The target is DNA polymerase III subunit alpha from Bacteroidota.

Target sequence: MAGLLVTLKYVRTVKKQIMHFAAFLDDTGEFFDSTHFPDTLQKYPFRGNGVYLLYGKIVEEFGFPSLEVERMLKLPMKADPRAK

Starting minibinder sequence: DLAFRLRLRSNFIDAFAAALARAAQEIPDLDAVAYKRLSARIFSYSRRFNSLLRSGDTDGALRIYRDFLREFGLQ

A model of the two together, with the target as the first chain:
Amino acid sequence: MAGLLVTLKYVRTVKKQIMHFAAFLDDTGEFFDSTHFPDTLQKYPFRGNGVYLLYGKIVEEFGFPSLEVERMLKLPMKADPRAK
Amino acid sequence: DLAFRLRLRSNFIDAFAAALARAAQEIPDLDAVAYKRLSARIFSYSRRFNSLLRSGDTDGALRIYRDFLREFGLQ
Repeated sequence: MAGLLVTLKYVRTVKKQIMHFAAFLDDTGEFFDSTHFPDTLQKYPFRGNGVYLLYGKIVEEFGFPSLEVERMLKLPMKADPRAK
Repeated sequence: DLAFRLRLRSNFIDAFAAALARAAQEIPDLDAVAYKRLSARIFSYSRRFNSLLRSGDTDGALRIYRDFLREFGLQ
């Protein structure tokens, strides 16, 4: 699943570990939500703005489906500057 | 008239993204459940807006956007 990173929400667990929720915009113009647990963040940290490829499973938590991320890769941007 | 619809969608996508960013980063101590509920409502507005634009219902799309601004926009 690929998407443009929109924002990150970091959250502290009750055990004082950091996890993130992230919002992405896919190529159809739809937003999706992802969940990054602490171990995943150590192995696959966010690398700033850009397009990411995410692999994981769809789970439903807090009444909304989310991609529970198992692997993530920031994709290279080969497009020319958008102003052209 | 496709170019107009694409420009309209792009402008309003930015507004939805800004609301997501505010929910994620600007509301202090927003817990996980509260963030997920807020983001789910933003996603719902965005999906309804996109659907109406794709069907050519620009007036409906603008009504959805106005409702979104009433709940999430405005500073």

All structures and binding effects described here are inferred by computation, and none has been measured.

## Mutant 1

As a result of Tyr35Glu/Lys36Leu, predicted affinity falls sharply, and the starting design remains the incumbent, the best design so far. In its helix 2, Tyr35 lies against target Lys9 and Phe21, while Lys36 contacts target Phe21 and Phe62 and forms a salt bridge with target Asp33. The mutant has no reliable pose. Losing the ring, the positive charge or both may be responsible.

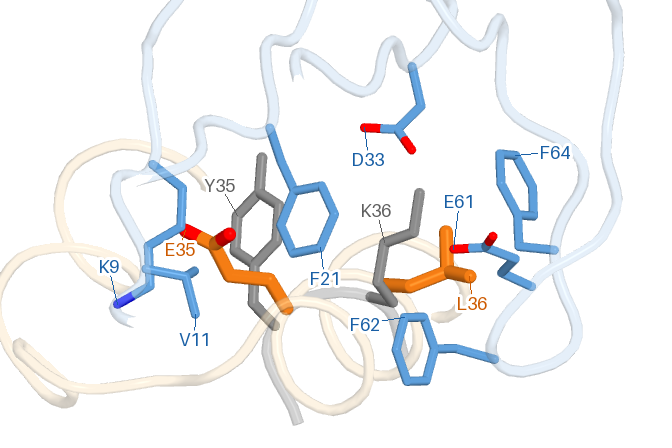
Tyr35Glu/Lys36Leu is overlaid on the incumbent's pose near target Lys9, Phe21, Asp33 and Phe62, with old side chains gray, new ones orange and target residues blue. Throughout, dashed lines are the polar contacts of just the one model drawn; a bond that most other predictions lack is treated as absent in the text.

## Mutant 2

The predicted outcome of Gln25Glu/Tyr35Met is a large loss of binding. In the incumbent, Gln25 of helix 1 hydrogen-bonds to target Thr7. Glutamate lacks the amide's hydrogen-bond donor, and methionine replaces the flat ring of binder Tyr35 with a flexible chain. Either could matter, but the modelled complex is too uncertain to show new contacts.

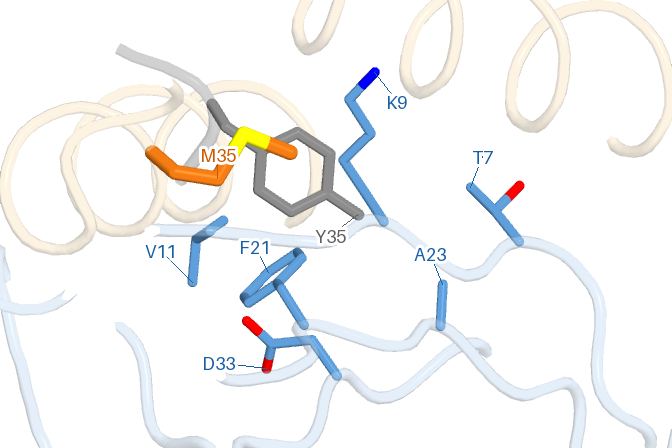
Tyr35Met is shown with target Thr7, Lys9 and Phe21.

## Mutant 3

On balance, Gln25Glu/Tyr35Val gives much poorer predicted binding, again without a dependable pose. Valine is hydrophobic but probably too short to cover target Lys9 and Phe21 as tyrosine does. Because Gln25Glu is present here too, the loss cannot be assigned to binder position 35 alone.

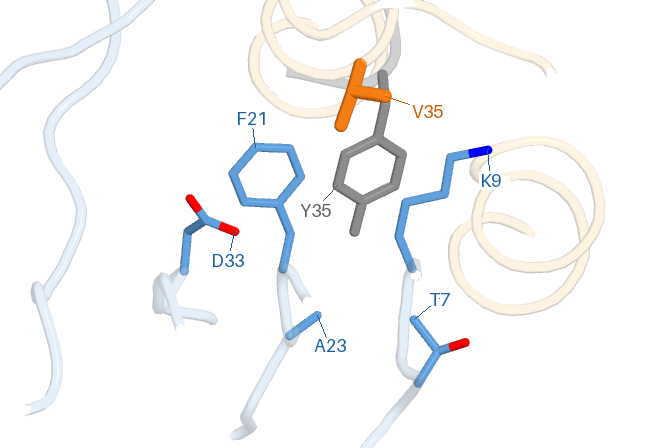
Tyr35Val is overlaid on the incumbent's pose beside target Lys9, Phe21 and Ala23.

## Mutant 4

In terms of predicted binding, Leu20Phe/Val33Glu leaves the binder on par with the incumbent, and neither substitution is kept. In helix 1, binder Leu20 rests on target Phe31, whereas the phenylalanine meets target Thr7 and Ala23. In helix 2, glutamate at position 33 preserves valine's contact with target Phe62.

Elsewhere, binder Ile13 picks up target Phe31, and the backbone hydrogen bond from binder Leu30 to target Lys9 gives way to bonds from binder Ala24 and Ile27. Binder Ala24 and Gln25 lose target Thr7. These exchanges appear to cancel out.

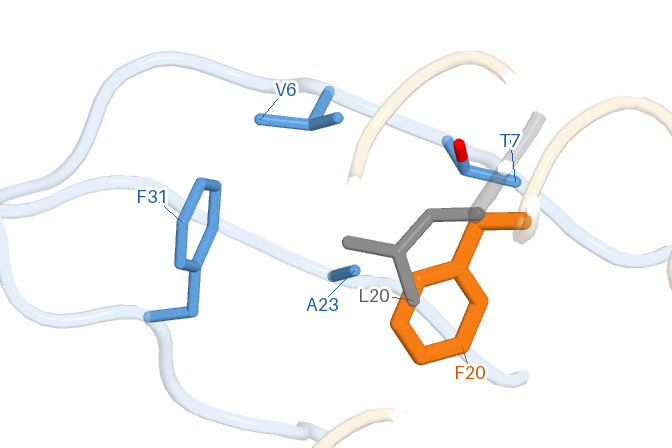
Leu20Phe is shown with target Val6, Thr7, Ala23 and Phe31.

## Mutant 5

The Arg9Val/Ala32Met mutant is predicted to bind far less tightly than the incumbent. Binder Arg9, in helix 1, donates a hydrogen bond to the backbone of target Thr28, which a valine side chain cannot do. Binder Ala32, in helix 2, sits against target Val11 and Phe21, where methionine may be too bulky. With no trustworthy pose, both explanations remain tentative.

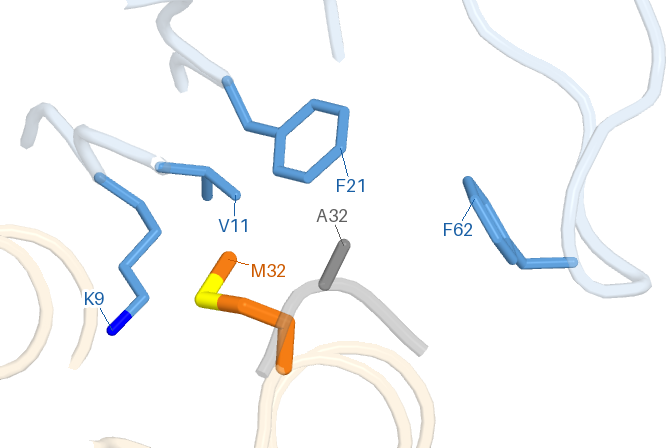
Ala32Met is overlaid on the incumbent's pose near target Val11 and Phe21.

## Mutant 6

With Val33Glu/Tyr35Trp, much of the predicted affinity is lost, and the binder cannot be placed reliably. Val33Glu is tolerated in mutant 4, so suspicion falls on the tryptophan, although it is not tested alone. Its larger ring system may fit poorly where tyrosine meets target Lys9 and Phe21.

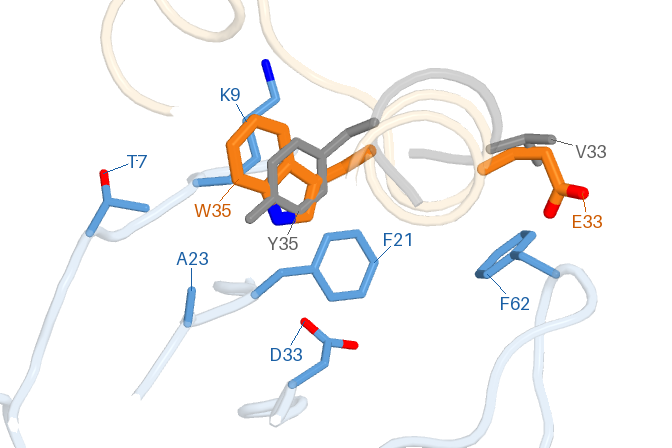
Val33Glu/Tyr35Trp is overlaid on the incumbent's pose with target Lys9, Phe21 and Phe62.

## Mutant 7

The computed outcome of Lys36Glu/Asn50Phe is a severe loss of binding. No convincing pose emerges, but in the incumbent's geometry glutamate would face target Asp33, turning a salt bridge into likely repulsion. Farther along helix 2, phenylalanine cannot reproduce the hydrogen bond from binder Asn50 to the backbone of target Gly29.

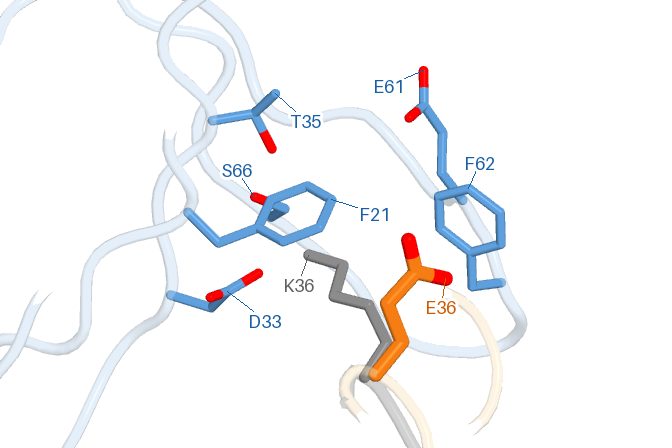
Lys36Glu is overlaid on the incumbent's pose near target Phe21, Asp33, Glu61 and Phe62.

## Mutant 8

For Tyr35Lys/Phe43Arg, the net result is far poorer predicted binding. In the incumbent, Phe43 of helix 2 nestles against target Phe31, Asp33 and Phe64, while Tyr35 covers target Lys9 and Phe21. Replacing both rings with flexible cations plausibly disrupts both patches, though the mutant's own contacts are unresolved.

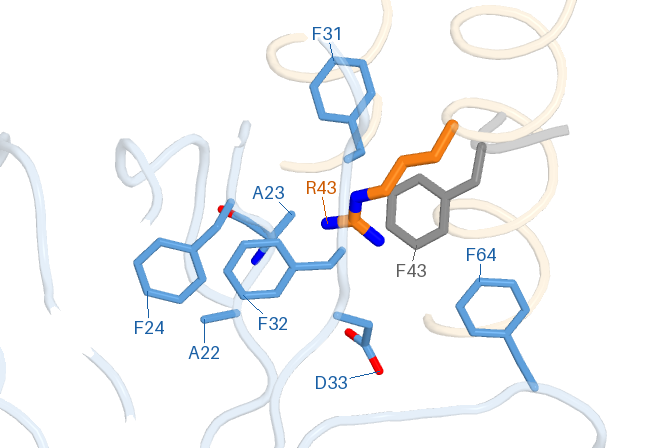
Phe43Arg is overlaid on the incumbent's pose among target Phe31, Asp33 and Phe64.

## Mutant 9

In modelled binding, Phe16Val/Leu30Glu makes the binder far inferior to the incumbent. Binder Phe16, in helix 1, leans on target Phe31, which valine may not reach. Binder Leu30, in the loop, bonds to target Lys9 through its backbone, so that contact does not explain any cost of glutamate. The mutant gives no credible pose to settle the question.

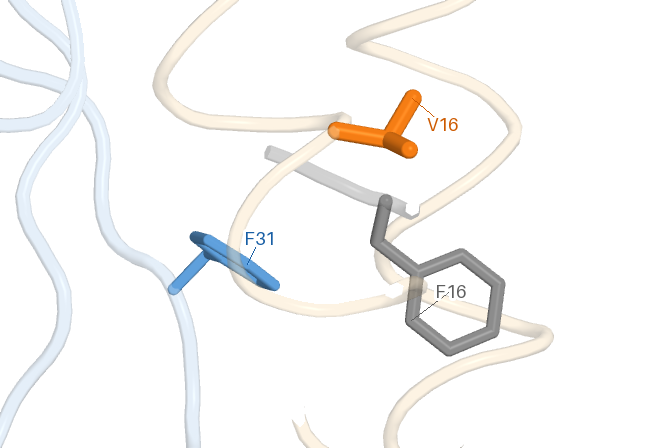
Phe16Val is overlaid on the incumbent's pose next to target Phe31.

## Mutant 10

The Phe43Val/Arg47Tyr mutant is expected to bind about as tightly as the incumbent and is not carried forward. Binder Val43 only grazes target Phe31 and Asp33 and loses target Phe64. One turn along helix 2, where Arg47 merely brushes target Glu30, the new tyrosine takes over the contact with target Phe64, so one ring may compensate for the other.

Helix 1 contacts also shift. Binder Ile13 gains target Phe31, and binder Leu20 moves from that ring to target Thr7. Binder Ala24 and Gln25 release that threonine, and the Ala24 backbone bonds to target Lys9.

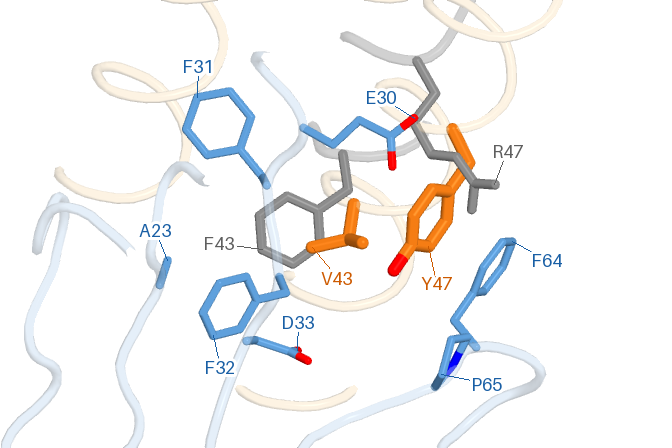
Phe43Val/Arg47Tyr is shown with target Glu30, Phe31, Asp33 and Phe64.

## Mutant 11

As a result of Leu20Phe/Lys36Val, computed affinity drops steeply, and the pose becomes uncertain. Leu20Phe is tolerated in mutant 4, making Lys36Val the likelier cause. Short, branched valine cannot pair with target Asp33 and may fail to span target Phe21 and Phe62 as lysine does.

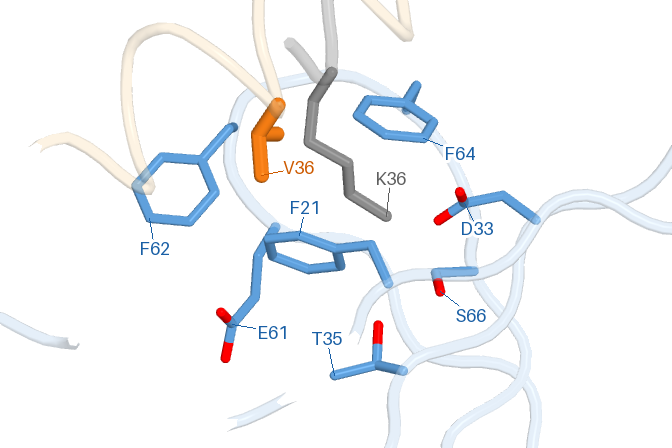
Lys36Val is shown with target Phe21, Asp33 and Phe62.

## Mutant 12

The expected outcome of Lys36Glu/Asn50Ser is a large loss of binding, with no reliable pose. Serine is a milder replacement for binder Asn50 than the phenylalanine of mutant 7, though it may fall short of target Gly29. The similar results suggest that the shared glutamate is unfavorable near target Asp33.

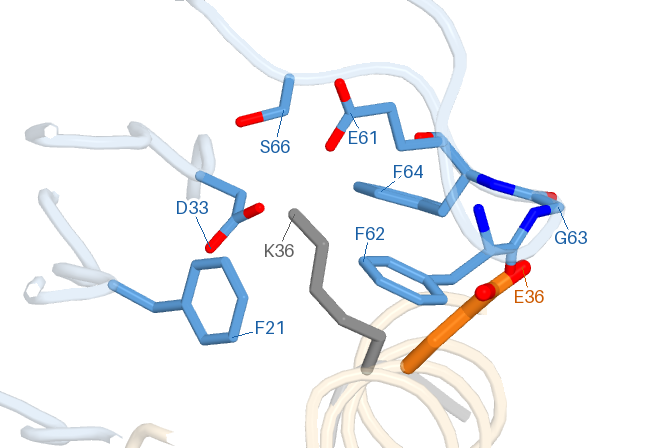
Lys36Glu is overlaid on the incumbent's pose beside target Asp33, Glu61, Phe62 and Phe64.

## Mutant 13

Overall, Val33Tyr/Phe43Trp leaves predicted binding essentially unaffected, and the incumbent stands. Binder Tyr33 touches target Phe62, as valine does. Binder Trp43 retains target Phe31, Asp33 and Phe64 and adds target Ala23 and Phe32, while helix 1 contacts shift as in mutant 10. The site seems to accommodate a larger ring, but the wider contact brings no evident benefit in this pair.

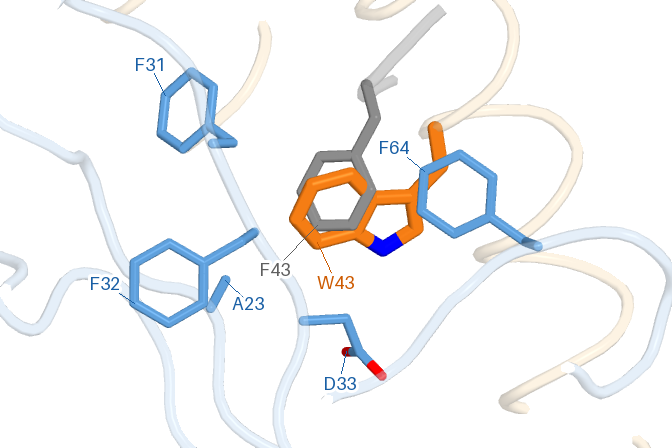
Phe43Trp is shown with target Ala23, Phe31, Phe32, Asp33 and Phe64.

## Mutant 14

In terms of predicted binding, Tyr35Phe/Ser46Met makes the binder inferior to the incumbent. Phenylalanine keeps the ring that meets target Lys9 and Phe21, which may be why the loss is smaller than in the other Tyr35 mutants. Binder Ser46, in helix 2, scarcely reaches target Phe31. Lacking a dependable pose, the mutant does not reveal whether the missing tyrosine hydroxyl or the bulkier methionine is responsible.

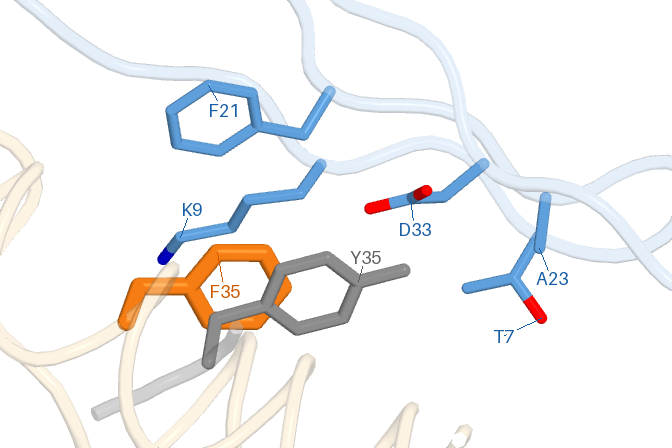
Tyr35Phe is shown with target Lys9, Phe21 and Asp33.

## Mutant 15

The Phe16Trp/Lys36Ser mutant is predicted to bind less tightly than the incumbent. Binder Trp16 keeps target Phe31 and adds target Val6, and helix 1 contacts shift as in mutant 10. Binder Ser36 retains target Phe62 but loses target Phe21 and the salt bridge to target Asp33. The shortened side chain probably costs more than the tryptophan contributes.

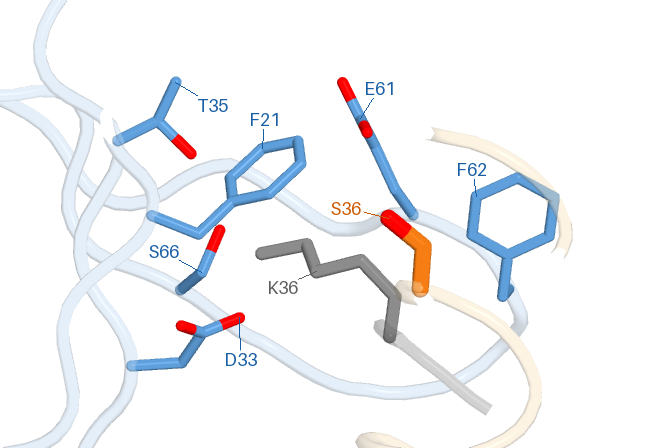
Lys36Ser is shown with target Phe21, Asp33 and Phe62.

## Mutant 16

As a result of Ala21Asn/Lys36Leu, predicted affinity rises, and this mutant becomes the incumbent. In helix 1, binder Ala21 makes only marginal contact with target Thr7. The asparagine lies against that threonine and hydrogen-bonds both to it and to the backbone of target Val6, a natural role for an amide beside a strand. Binder Leu36 gives up the salt bridge but still spans target Phe21 and Phe62.

The new hydrogen bonds are a plausible source of the gain, though neither substitution is isolated. The helix 1 shift recurs, but it also accompanies neutral and unfavorable outcomes. Tolerance of leucine here points to Tyr35Glu as the main liability in mutant 1.

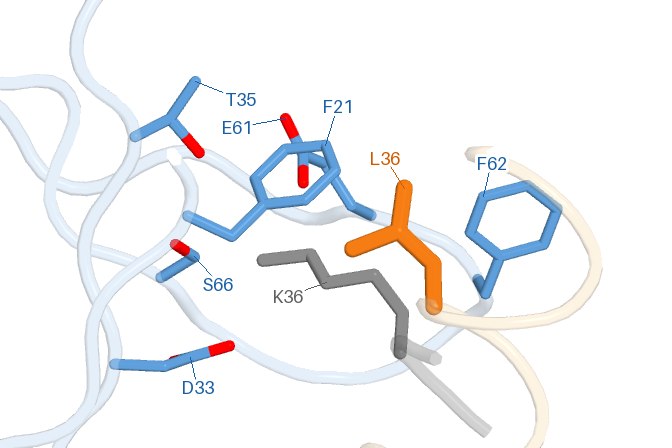
Lys36Leu is shown with target Phe21, Asp33, Glu61 and Phe62.

## Mutant 17

The predicted outcome of Arg9Lys/Leu36Lys is a gain in binding, and both substitutions join Asn21 in the new incumbent. Binder Lys9 preserves arginine's hydrogen bond to the backbone of target Thr28 and adds contact with target Gly29. The restored binder Lys36 covers target Phe21 and Phe62 as leucine does, and also reaches target Glu61, forming salt bridges with it and with target Asp33. Lysine's hydrocarbon stem and charged tip seem well matched to this aromatic, acidic patch, although Arg9Lys may share the credit.

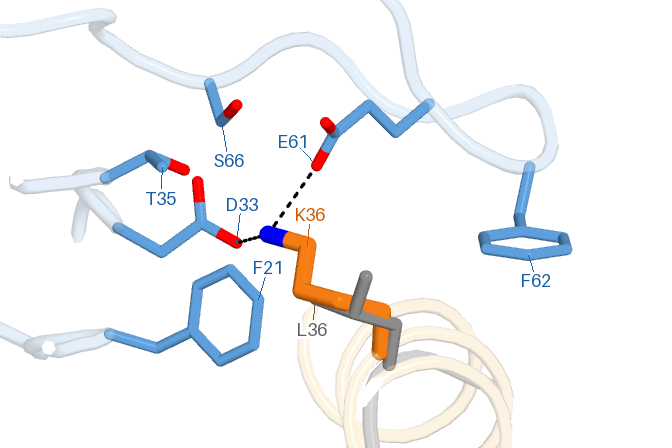
Leu36Lys is shown with target Phe21, Asp33, Glu61 and Phe62.

## Mutant 18

The net effect of Leu30Asp/Phe43Tyr is improved predicted binding, and both substitutions are kept. Binder Tyr43 loses phenylalanine's contact with target Ala23 but stays against target Phe31, Phe32, Asp33 and Phe64. It adds hydrogen bonds to target Asp33 and the backbone of target Phe32. In the loop, the incumbent's Leu30 rests against target Arg12, which aspartate hardly reaches. The contacts thus suggest the tyrosine hydroxyl as the main contributor, without excluding a role for the aspartate.

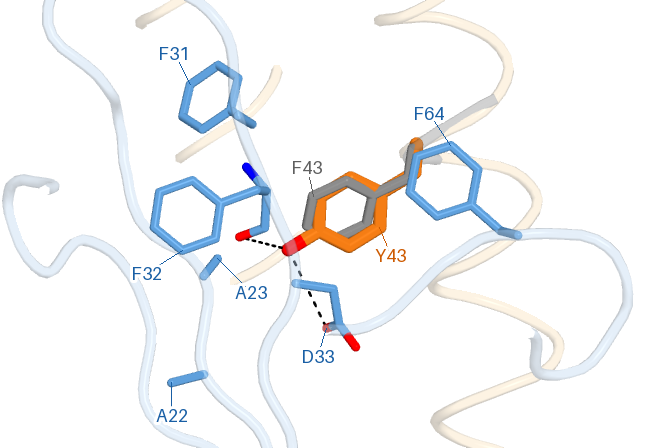
Phe43Tyr is shown with target Phe31, Phe32, Asp33 and Phe64.

## Final design and target preferences

Mutant 18 is the best design overall, with far better predicted binding than the start. Its net substitutions are Arg9Lys/Ala21Asn/Leu30Asp/Phe43Tyr.

Final sequence: DLAFRLRLKSNFIDAFAAALNRAAQEIPDDDAVAYKRLSARIYSYSRRFNSLLRSGDTDGALRIYRDFLREFGLQ

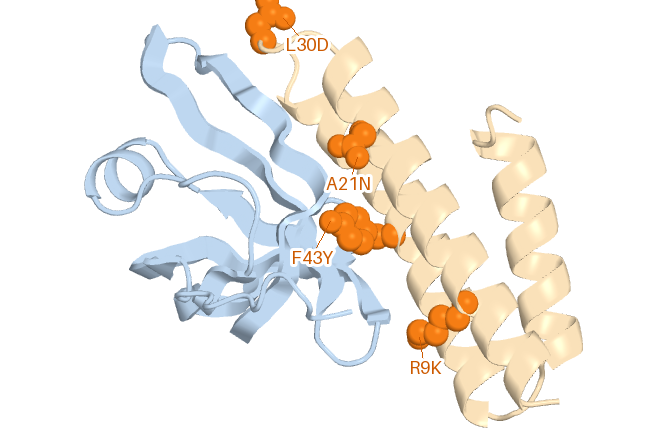
The whole final complex is shown with the target pale blue, the binder pale orange and the side chains that differ from the start as orange spheres.

The predictions favor a binder that covers the target's phenylalanines while satisfying the polar groups beside them. On helix 2, this means tyrosine at position 35 against target Lys9 and Phe21, lysine at 36 across target Phe21 and Phe62 to the nearby acids, and tyrosine at 43 for both packing and hydrogen bonds. Binder position 33 appears permissive, with valine, glutamate and tyrosine all reaching target Phe62. Binder Asn50 and Arg54 extend the interface to target Glu30.

On helix 1, the favored arrangement has hydrophobic Ile13 and Phe16 against target Phe31, an asparagine at 21 bonding to target Val6 and Thr7, and a long hydrogen-bond donor at 9 for the backbone of target Thr28. The backbones of binder Ala24 and Ile27 engage target Lys9, and binder Asp29 pairs with target Arg12, although no substitution tests these three positions.

Because all substitutions come in pairs, individual liabilities are inferred. The predictions argue against replacing binder Tyr35 and against acidic or short side chains at binder position 36. More tentatively, they disfavor extra bulk at binder position 32, a small residue at 16, and removing the ring at 43 without supplying another nearby.